# Side-chain requirements of a minibinder against a phospholipid transport protein

The starting design is a helical minibinder of 93 residues, directed against the phospholipid transport system transporter-binding protein of Pseudidiomarina. All structures and effects on binding described here are computed, and none has been measured.

Target sequence: MSECKWQRHENEIKLQGELSRVTVPALWQQRQQWLQGTDTVTLNFAGVEKVDSAGVAMLIAAQRELLDAHRALKITHATAQLRAMVQVSGVESILELNDSMRK

Starting design: SVKAMWLRVKDGLIFAYFIFAALFVAYAPYITGKDKKELNKLFKQYEKAFDKAEKAGLAGDKKKLLKELKNLKKIRRKFVKILIKAKDRAGNN

In silico complex, binder last:
């Protein structure tokens, strides 16, 4: 069964597995746990194997929820698929990808 | 071939459409009523341009395919212009 696991340390959440239409609803339902706090939230994609449009929609929703609280969403180790989706759509200035630790 | 060109770009255009829809939904409280009307018009224009591009690509009409791909690029820029204003308002709430 497809799933997306998450592990939080301070303000970094390491994602593992799929971020897709199959896994997003459960992950979104848990967002009070991985978005909690008062500072920037970093989502680390190093363990993510698949991203689809539902996954991107979740990132956008999380970004907006954090912005309402004057907080930022940071994305690190973005996958090639996620980068391509953002680039082909021309929304780099709206959903910024931080490539620290990725070649 | 013209059809091969179309098939290579088709999926990216579909993803862009869904990304714009997701942005519209997520940032709706920060989009003015005037801009919501404009975004709805842009969605319709995108759909029409996409249909024309697909028909041209499948028919081997390179000139018409390239025309509609340029049109889709212009529509994308208009989406981004409106939606980045909404994001800026959300950051300044």
């Amino acid at each position: 069964m497809s799933e997306c696991k998450w592990q939080r340390h301070e303000n970094e959440i390491k994602l593992q597995g799929e971020l897709s239409r199959v896994t997003v609803p459960a992950l979104w339902q848990q967002r009070q746990q991985w978005l909690q706090g008062t500072d920037t939230v970093t989502l680390n994609f190093a363990g993510v194997e698949k991203v689809d449009s539902a996954g991107v929609a979740m990132l956008i929703a999380a970004q907006r929820e954090l912005l309402d609280a004057h907080r930022a969403l940071k994305i690190t180790h973005a996958t090639a698929q996620l980068r391509a989706m953002v680039q082909v759509s021309g929304v780099e200035s709206i959903l910024e990808l931080n490539d620290s630790m990725r070649k | 071939s013209v059809k091969a060109m179309w098939l290579r770009v088709k999926d990216g255009l579909i993803f862009a459409y869904f990304i714009f829809a997701a942005l519209f939904v997520a940032y709706a409280p920060y989009i003015t009523g005037k801009d919501k009307k404009e975004l709805n018009k842009l969605f319709k224009q995108y759909e029409k341009a996409f249909d024309k591009a697909e028909k041209a690509g499948l028919a081997g009409d390179k000139k018409k395919l390239l025309k509609e791909l340029k049109n889709l690029k212009k529509i994308r820029r208009k989406f981004v212009k409106i939606l980045i204003k909404a994001k800026d308002r959300a950051g300044n709430n």

Binder helix 1 lays F15, A16, I19, F20, A22 and L23 across a largely nonpolar target surface formed by V56, A57, I60, M85, S89, V91 and I94. Further along, binder A26, Y27 and the loop residue Y30 gather around target R64. Helix 3 adds R76 beside target V88, and I84, K87 and A90 near target I94 and L67. Each trial is compared with the baseline, the best design up to that point, and its changes are carried forward only if it improves on it.

## 1. A16T/L23V

In binder helix 1, A16 rests on target S89, and L23 on target I60 and I94. The bottom line on A16T/L23V is much poorer predicted binding. T16 adds a hydrogen bond to the backbone of target V88, while V23 loses target I94. Shorter reach and two β-branched residues in a helix may both contribute, but the effects cannot be separated.

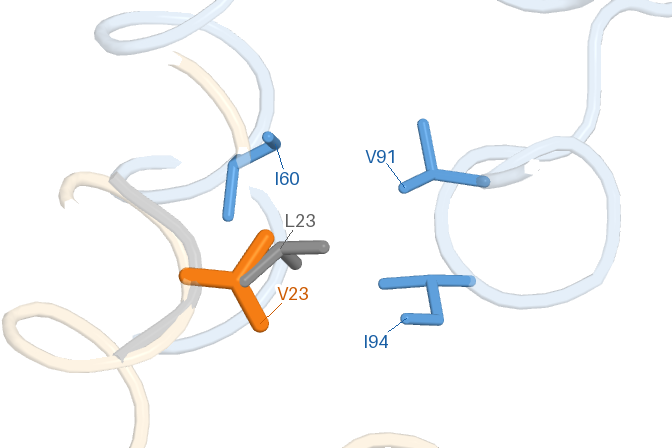
L23V beside target I60, V91 and I94, with the old side chain gray, the new one orange and target residues blue. Each close-up shows one of several predicted models, with close polar atoms joined by dashes; the description keeps to bonds found in a majority of the models.

## 2. A16L

Binder A16 presents only a methyl group to target S89. Taken on its own, A16L appears to disfavor predicted binding strongly. The variant cannot be placed reliably on the target, which suggests that there is too little room for leucine.

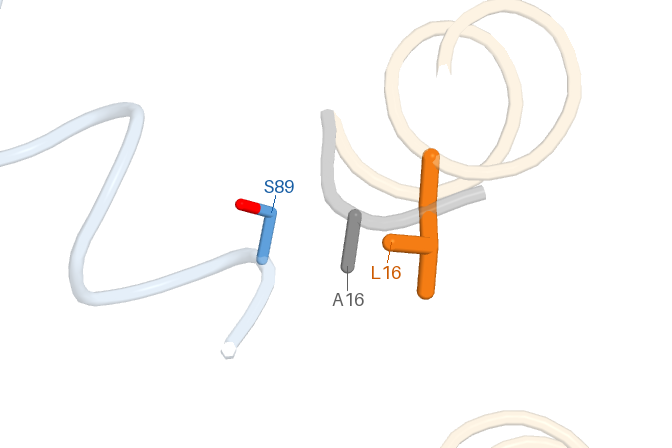
A16L beside target S89.

## 3. K87S

K87, in binder helix 3, lies against target L67 and I94 and hydrogen-bonds to the I94 backbone. With K87S on the binder, predicted affinity decreases sharply relative to the baseline. Serine still touches I94 but loses L67 and the hydrogen bond, probably because it is too short.

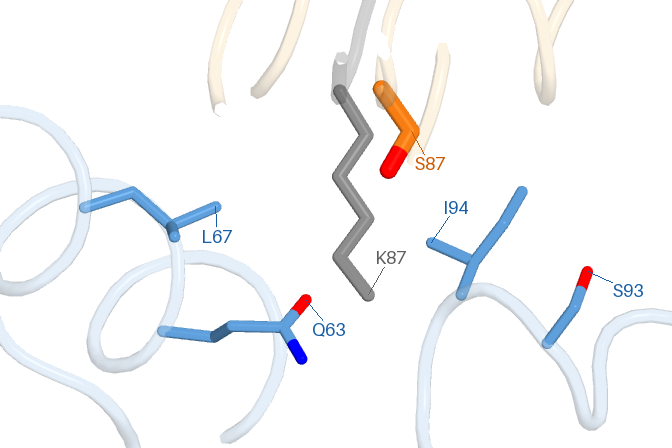
K87S among target Q63, L67, S93 and I94.

## 4. R76M/A90P

Binder R76 hydrogen-bonds to the backbone of target V88 and touches S89, while binder A90 meets target L67. On this target, R76M/A90P is predicted to be a severe impairment. No dependable binding mode emerges. Methionine cannot donate arginine's hydrogen bond and proline may disturb helix 3, but neither is singled out.

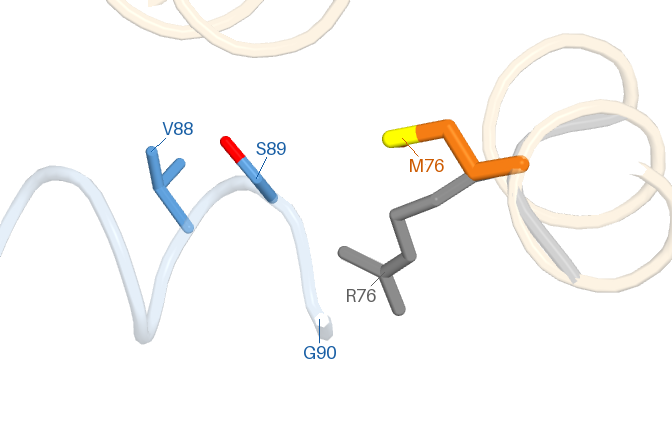
R76M near target V88, S89 and G90, with the variant laid onto the earlier design's pose.

## 5. F15E/F24R

In binder helix 1, F15 leans on target M85, whereas F24 has no persistent target partner. The binder bearing F15E/F24R is predicted to stick better than the baseline, and replaces it. E15 retains M85 and hydrogen-bonds to both the side chain and backbone of target S53, while R24 makes no lasting contact. The new polar bonds are a plausible cause, although a contribution from R24 cannot be excluded.

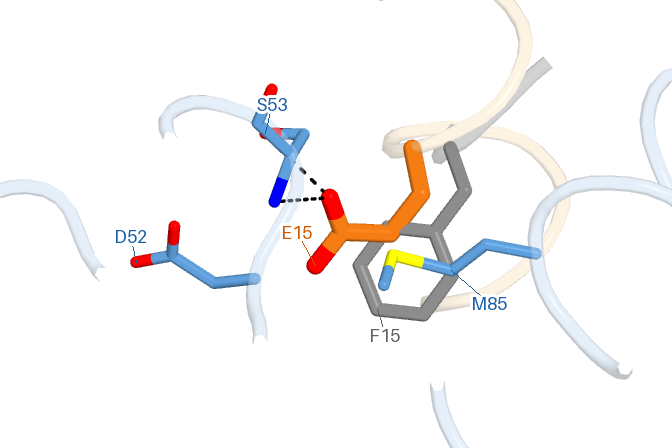
F15E beside target D52, S53 and M85.

## 6. F18N

Binder F18, one turn beyond position 15, only grazes target S53. In the model, F18N makes the binder more potent at binding than the baseline, and it is kept. N18 hydrogen-bonds to S53, suggesting that a compact amide suits this serine better than a phenyl ring does.

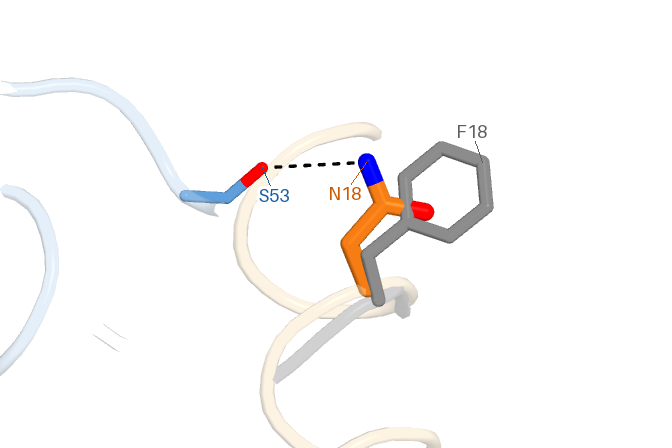
F18N beside target S53.

## 7. A22Y/Y27E

Binder A22 sits on target A57, and binder Y27 hydrogen-bonds to target Q63 while lying against R64. The net prediction for A22Y/Y27E is far poorer binding. The placement becomes uncertain, perhaps through crowding at position 22, loss of the ring at 27, or both.

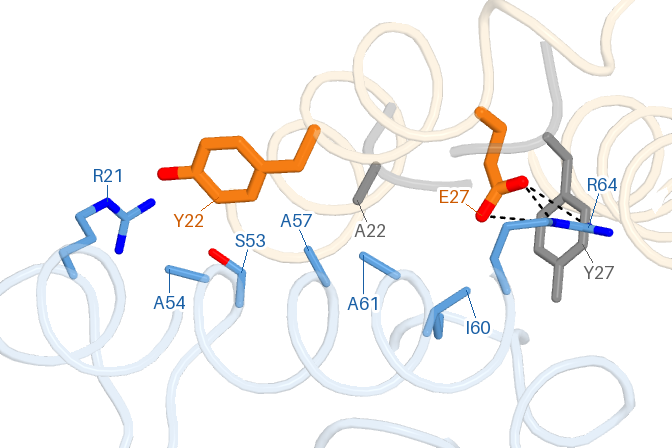
A22Y/Y27E with target residues including A57, I60, A61 and R64.

## 8. I19Y/Y27G

Binder I19 nestles among target V56, M85, S89 and V91, while binder Y27 engages target Q63 and R64. Taken together, I19Y/Y27G appears to weigh heavily against modelled binding. No convincing complex results. Tyrosine may overfill the site at 19, and glycine both removes a side chain and tends to loosen helices.

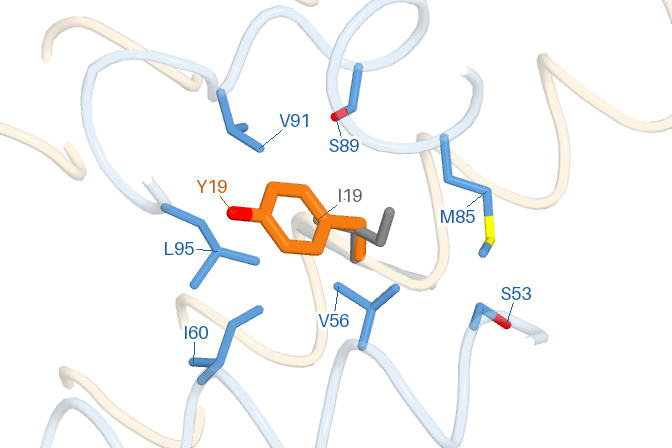
I19Y near target V56, M85, S89 and V91, with the variant superposed on the earlier design's pose.

## 9. A22Y/A26W

Binder A22 faces target A57, and binder A26 touches target R64 and hydrogen-bonds to it through its own backbone. With A22Y/A26W, computed affinity falls far below the baseline. The binder finds no well-defined position, possibly because two large rings prevent the close approach that the alanines allow.

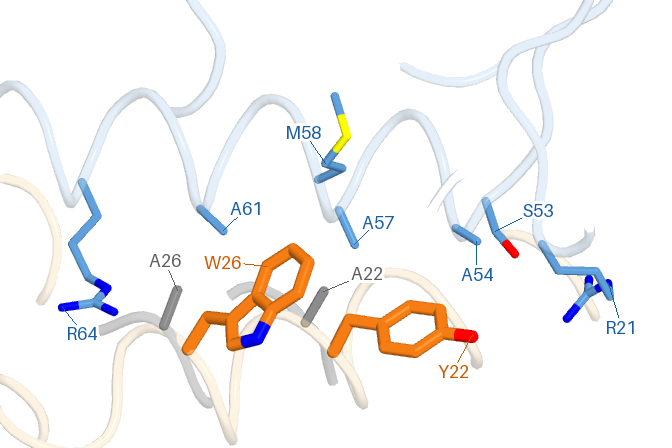
A22Y/A26W with target residues including A57, M58, A61 and R64.

## 10. K87Y

In this baseline, binder K87 contacts target I94 and hydrogen-bonds to its backbone. The model rates K87Y a probable impairment. Tyrosine keeps the contact but not the bond, and binder I19 loses target V91. As with serine, the likely shortcoming is that the replacement cannot position a donor as flexible lysine does.

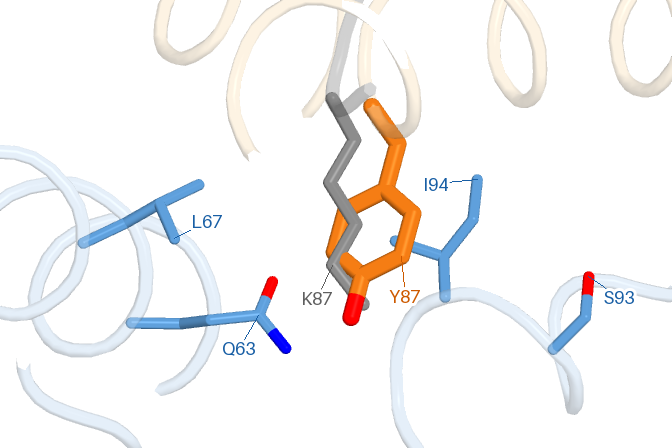
K87Y among target Q63, L67, S93 and I94.

## 11. Y27S

Binder Y27, the partner of target Q63 and R64, now changes alone. The binder bearing Y27S is expected to hold the target much less well than the baseline. Its orientation is unresolved. Serine retains a hydroxyl, but presumably can neither reach Q63 nor cover R64.

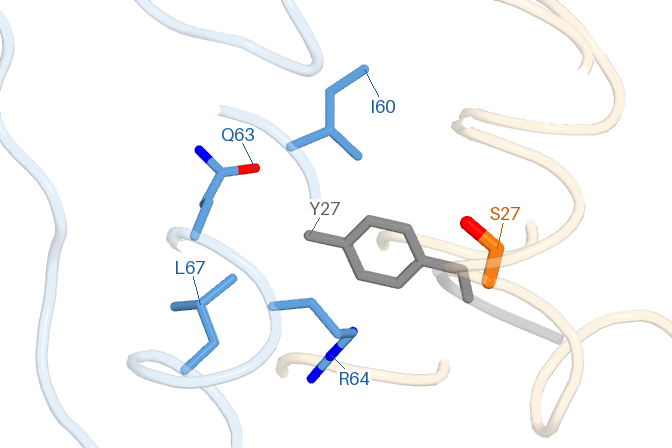
Y27S near target I60, Q63, R64 and L67.

## 12. Y27I

Here a branched, nonpolar side chain replaces the binder tyrosine that meets target Q63 and R64. Y27I is predicted to render the binder far less potent at binding than the baseline. No trustworthy arrangement is found, so hydrophobicity alone seems a poor substitute for a long, flat side chain with a polar tip.

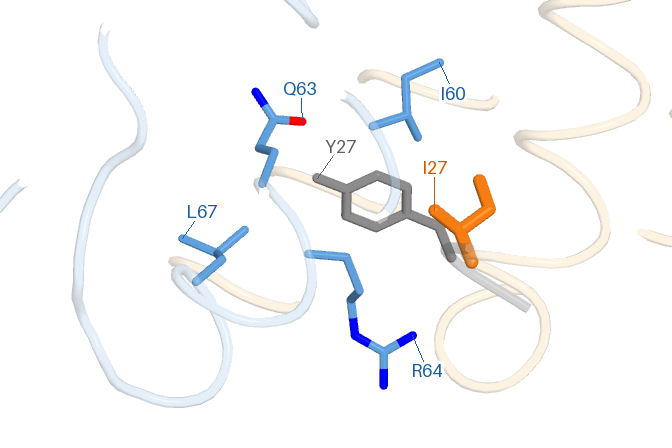
Y27I near target I60, Q63, R64 and L67, with the variant overlaid on the earlier design's pose.

## 13. K87Y/A90P

Binder K87 bonds to the backbone of target I94, and binder A90 rests on target L67. For K87Y/A90P, the bottom line is poorer predicted binding. Y87 again lacks the hydrogen bond, P90 only brushes target R64, and binder A26 loses its bond to R64. Since K87Y alone fares similarly, the proline need not be responsible.

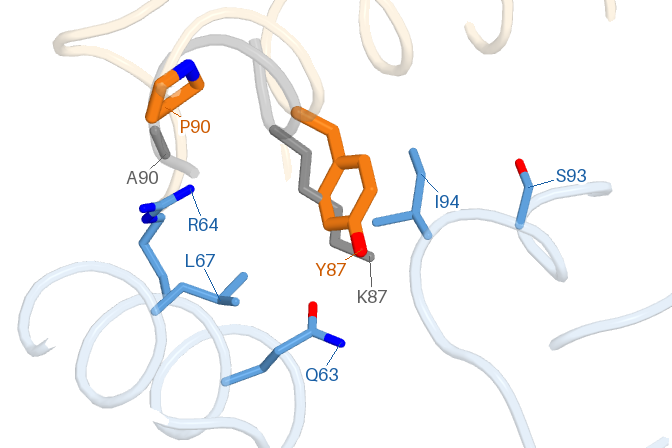
K87Y/A90P with target Q63, R64, L67, S93 and I94.

## 14. I19W

Binder I19 occupies the space between target V56, M85, S89 and V91. On its own, I19W appears strongly unfavorable to computed binding. The model cannot settle on a complex, and the simplest inference is that an indole ring is too large for this site.

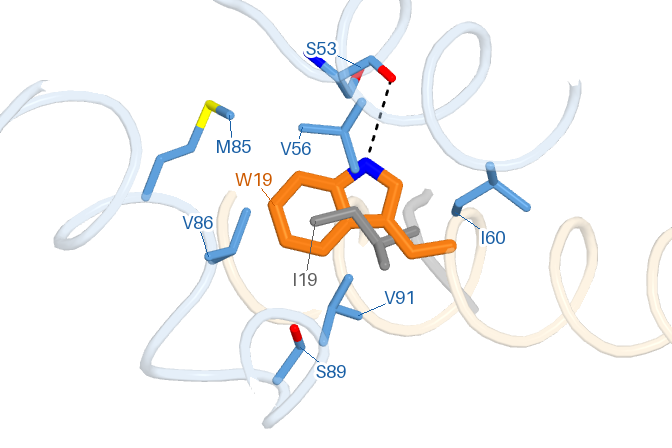
I19W among target residues including V56, I60, M85, S89 and V91.

## 15. A22D/Y27F

Binder A22 abuts target A57, while binder Y27 bonds to target Q63 and lies along R64. With A22D/Y27F, predicted affinity drops steeply relative to the baseline. The resulting contacts are uncertain. Aspartate may bury a charge against alanine, and phenylalanine lacks the hydroxyl for Q63, but the pair does not reveal what either costs alone.

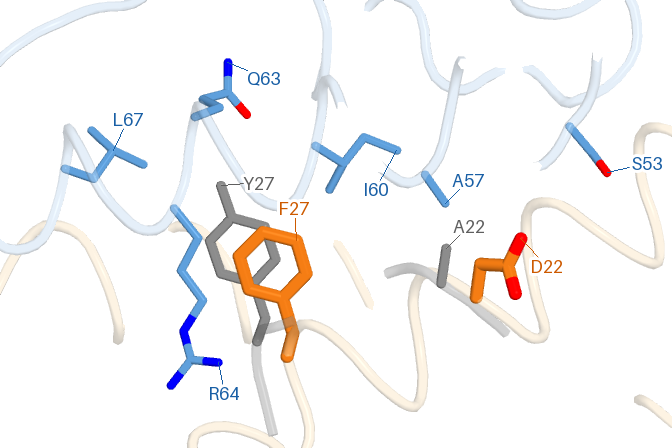
A22D/Y27F with target residues including A57, Q63, R64 and L67.

## 16. G12F/R76M

G12, in binder helix 1, scarcely reaches target V88, whose backbone accepts a hydrogen bond from binder R76. The prediction for G12F/R76M is a probable wash, and the baseline stands. F12 now covers target A84 and V88, while M76 keeps target S89 but forfeits the bond. Binder K87 also loses its bond to target I94. The added nonpolar contact may offset these losses.

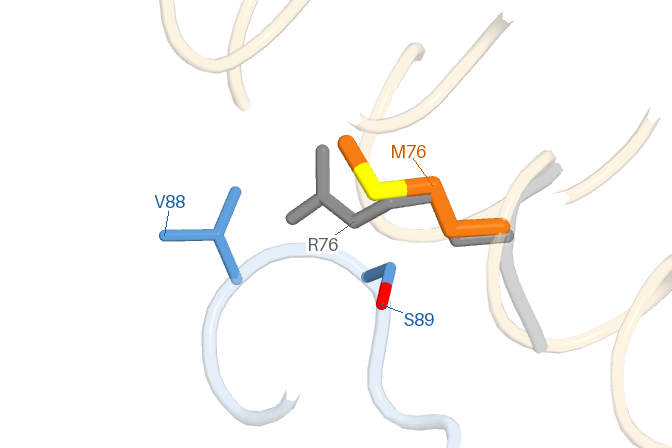
R76M beside target V88 and S89.

## 17. E15D/Y30D

In this baseline, binder E15 touches target S53 and M85 without its earlier hydrogen bonds. Binder Y30 lies against target R64 and hydrogen-bonds to D68. The binder bearing E15D/Y30D is predicted to stick better than the baseline, and both changes are kept. D15 preserves the glutamate's contacts, while D30 forms a salt bridge with target R64. This charge pairing is the likelier cause, although neither change is tested alone.

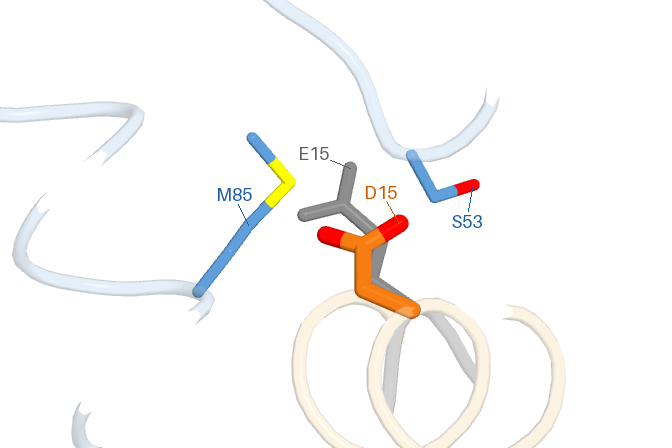
E15D beside target S53 and M85.

## The resulting design and the target's preferences

The best design is that of trial 17. It differs from the start by F15D/F18N/F24R/Y30D, has a confidently modelled interface, and is predicted to bind far better.

Final design: SVKAMWLRVKDGLIDAYNIFAALRVAYAPDITGKDKKELNKLFKQYEKAFDKAEKAGLAGDKKKLLKELKNLKKIRRKFVKILIKAKDRAGNN

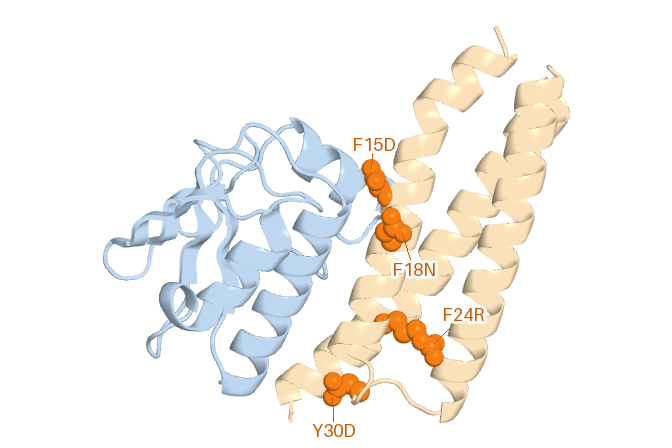
The whole final complex, with the target pale blue, the binder pale orange and side chains that differ from the start as orange spheres.

The predictions favor a close-fitting, nonpolar center on binder helix 1. I19 supplies a medium-sized aliphatic group to target V56, M85, S89 and V91, and binder L23 spans target I60 and I94. Alanines at binder positions 16, 22 and 26 appear to let the helix lie close. Bulky replacements are disfavored at 16 and 19, while the case against enlarging 22 and 26, charging 22 or shortening 23 rests only on paired changes.

Around this center, the predictions favor polar groups matched to particular partners: binder D15 and N18 at target S53, and binder D30 opposite target R64. Of these, only N18 is credited by a single change. R24 is carried along without a steady contact.

Two longer side chains are worth preserving, binder Y27 against target Q63, R64 and L67, and binder K87 at the backbone of target I94. Every variant that replaces either is predicted to bind worse. Binder R76 offers a further hydrogen bond, to the backbone of target V88, although its loss appears tolerable alongside G12F.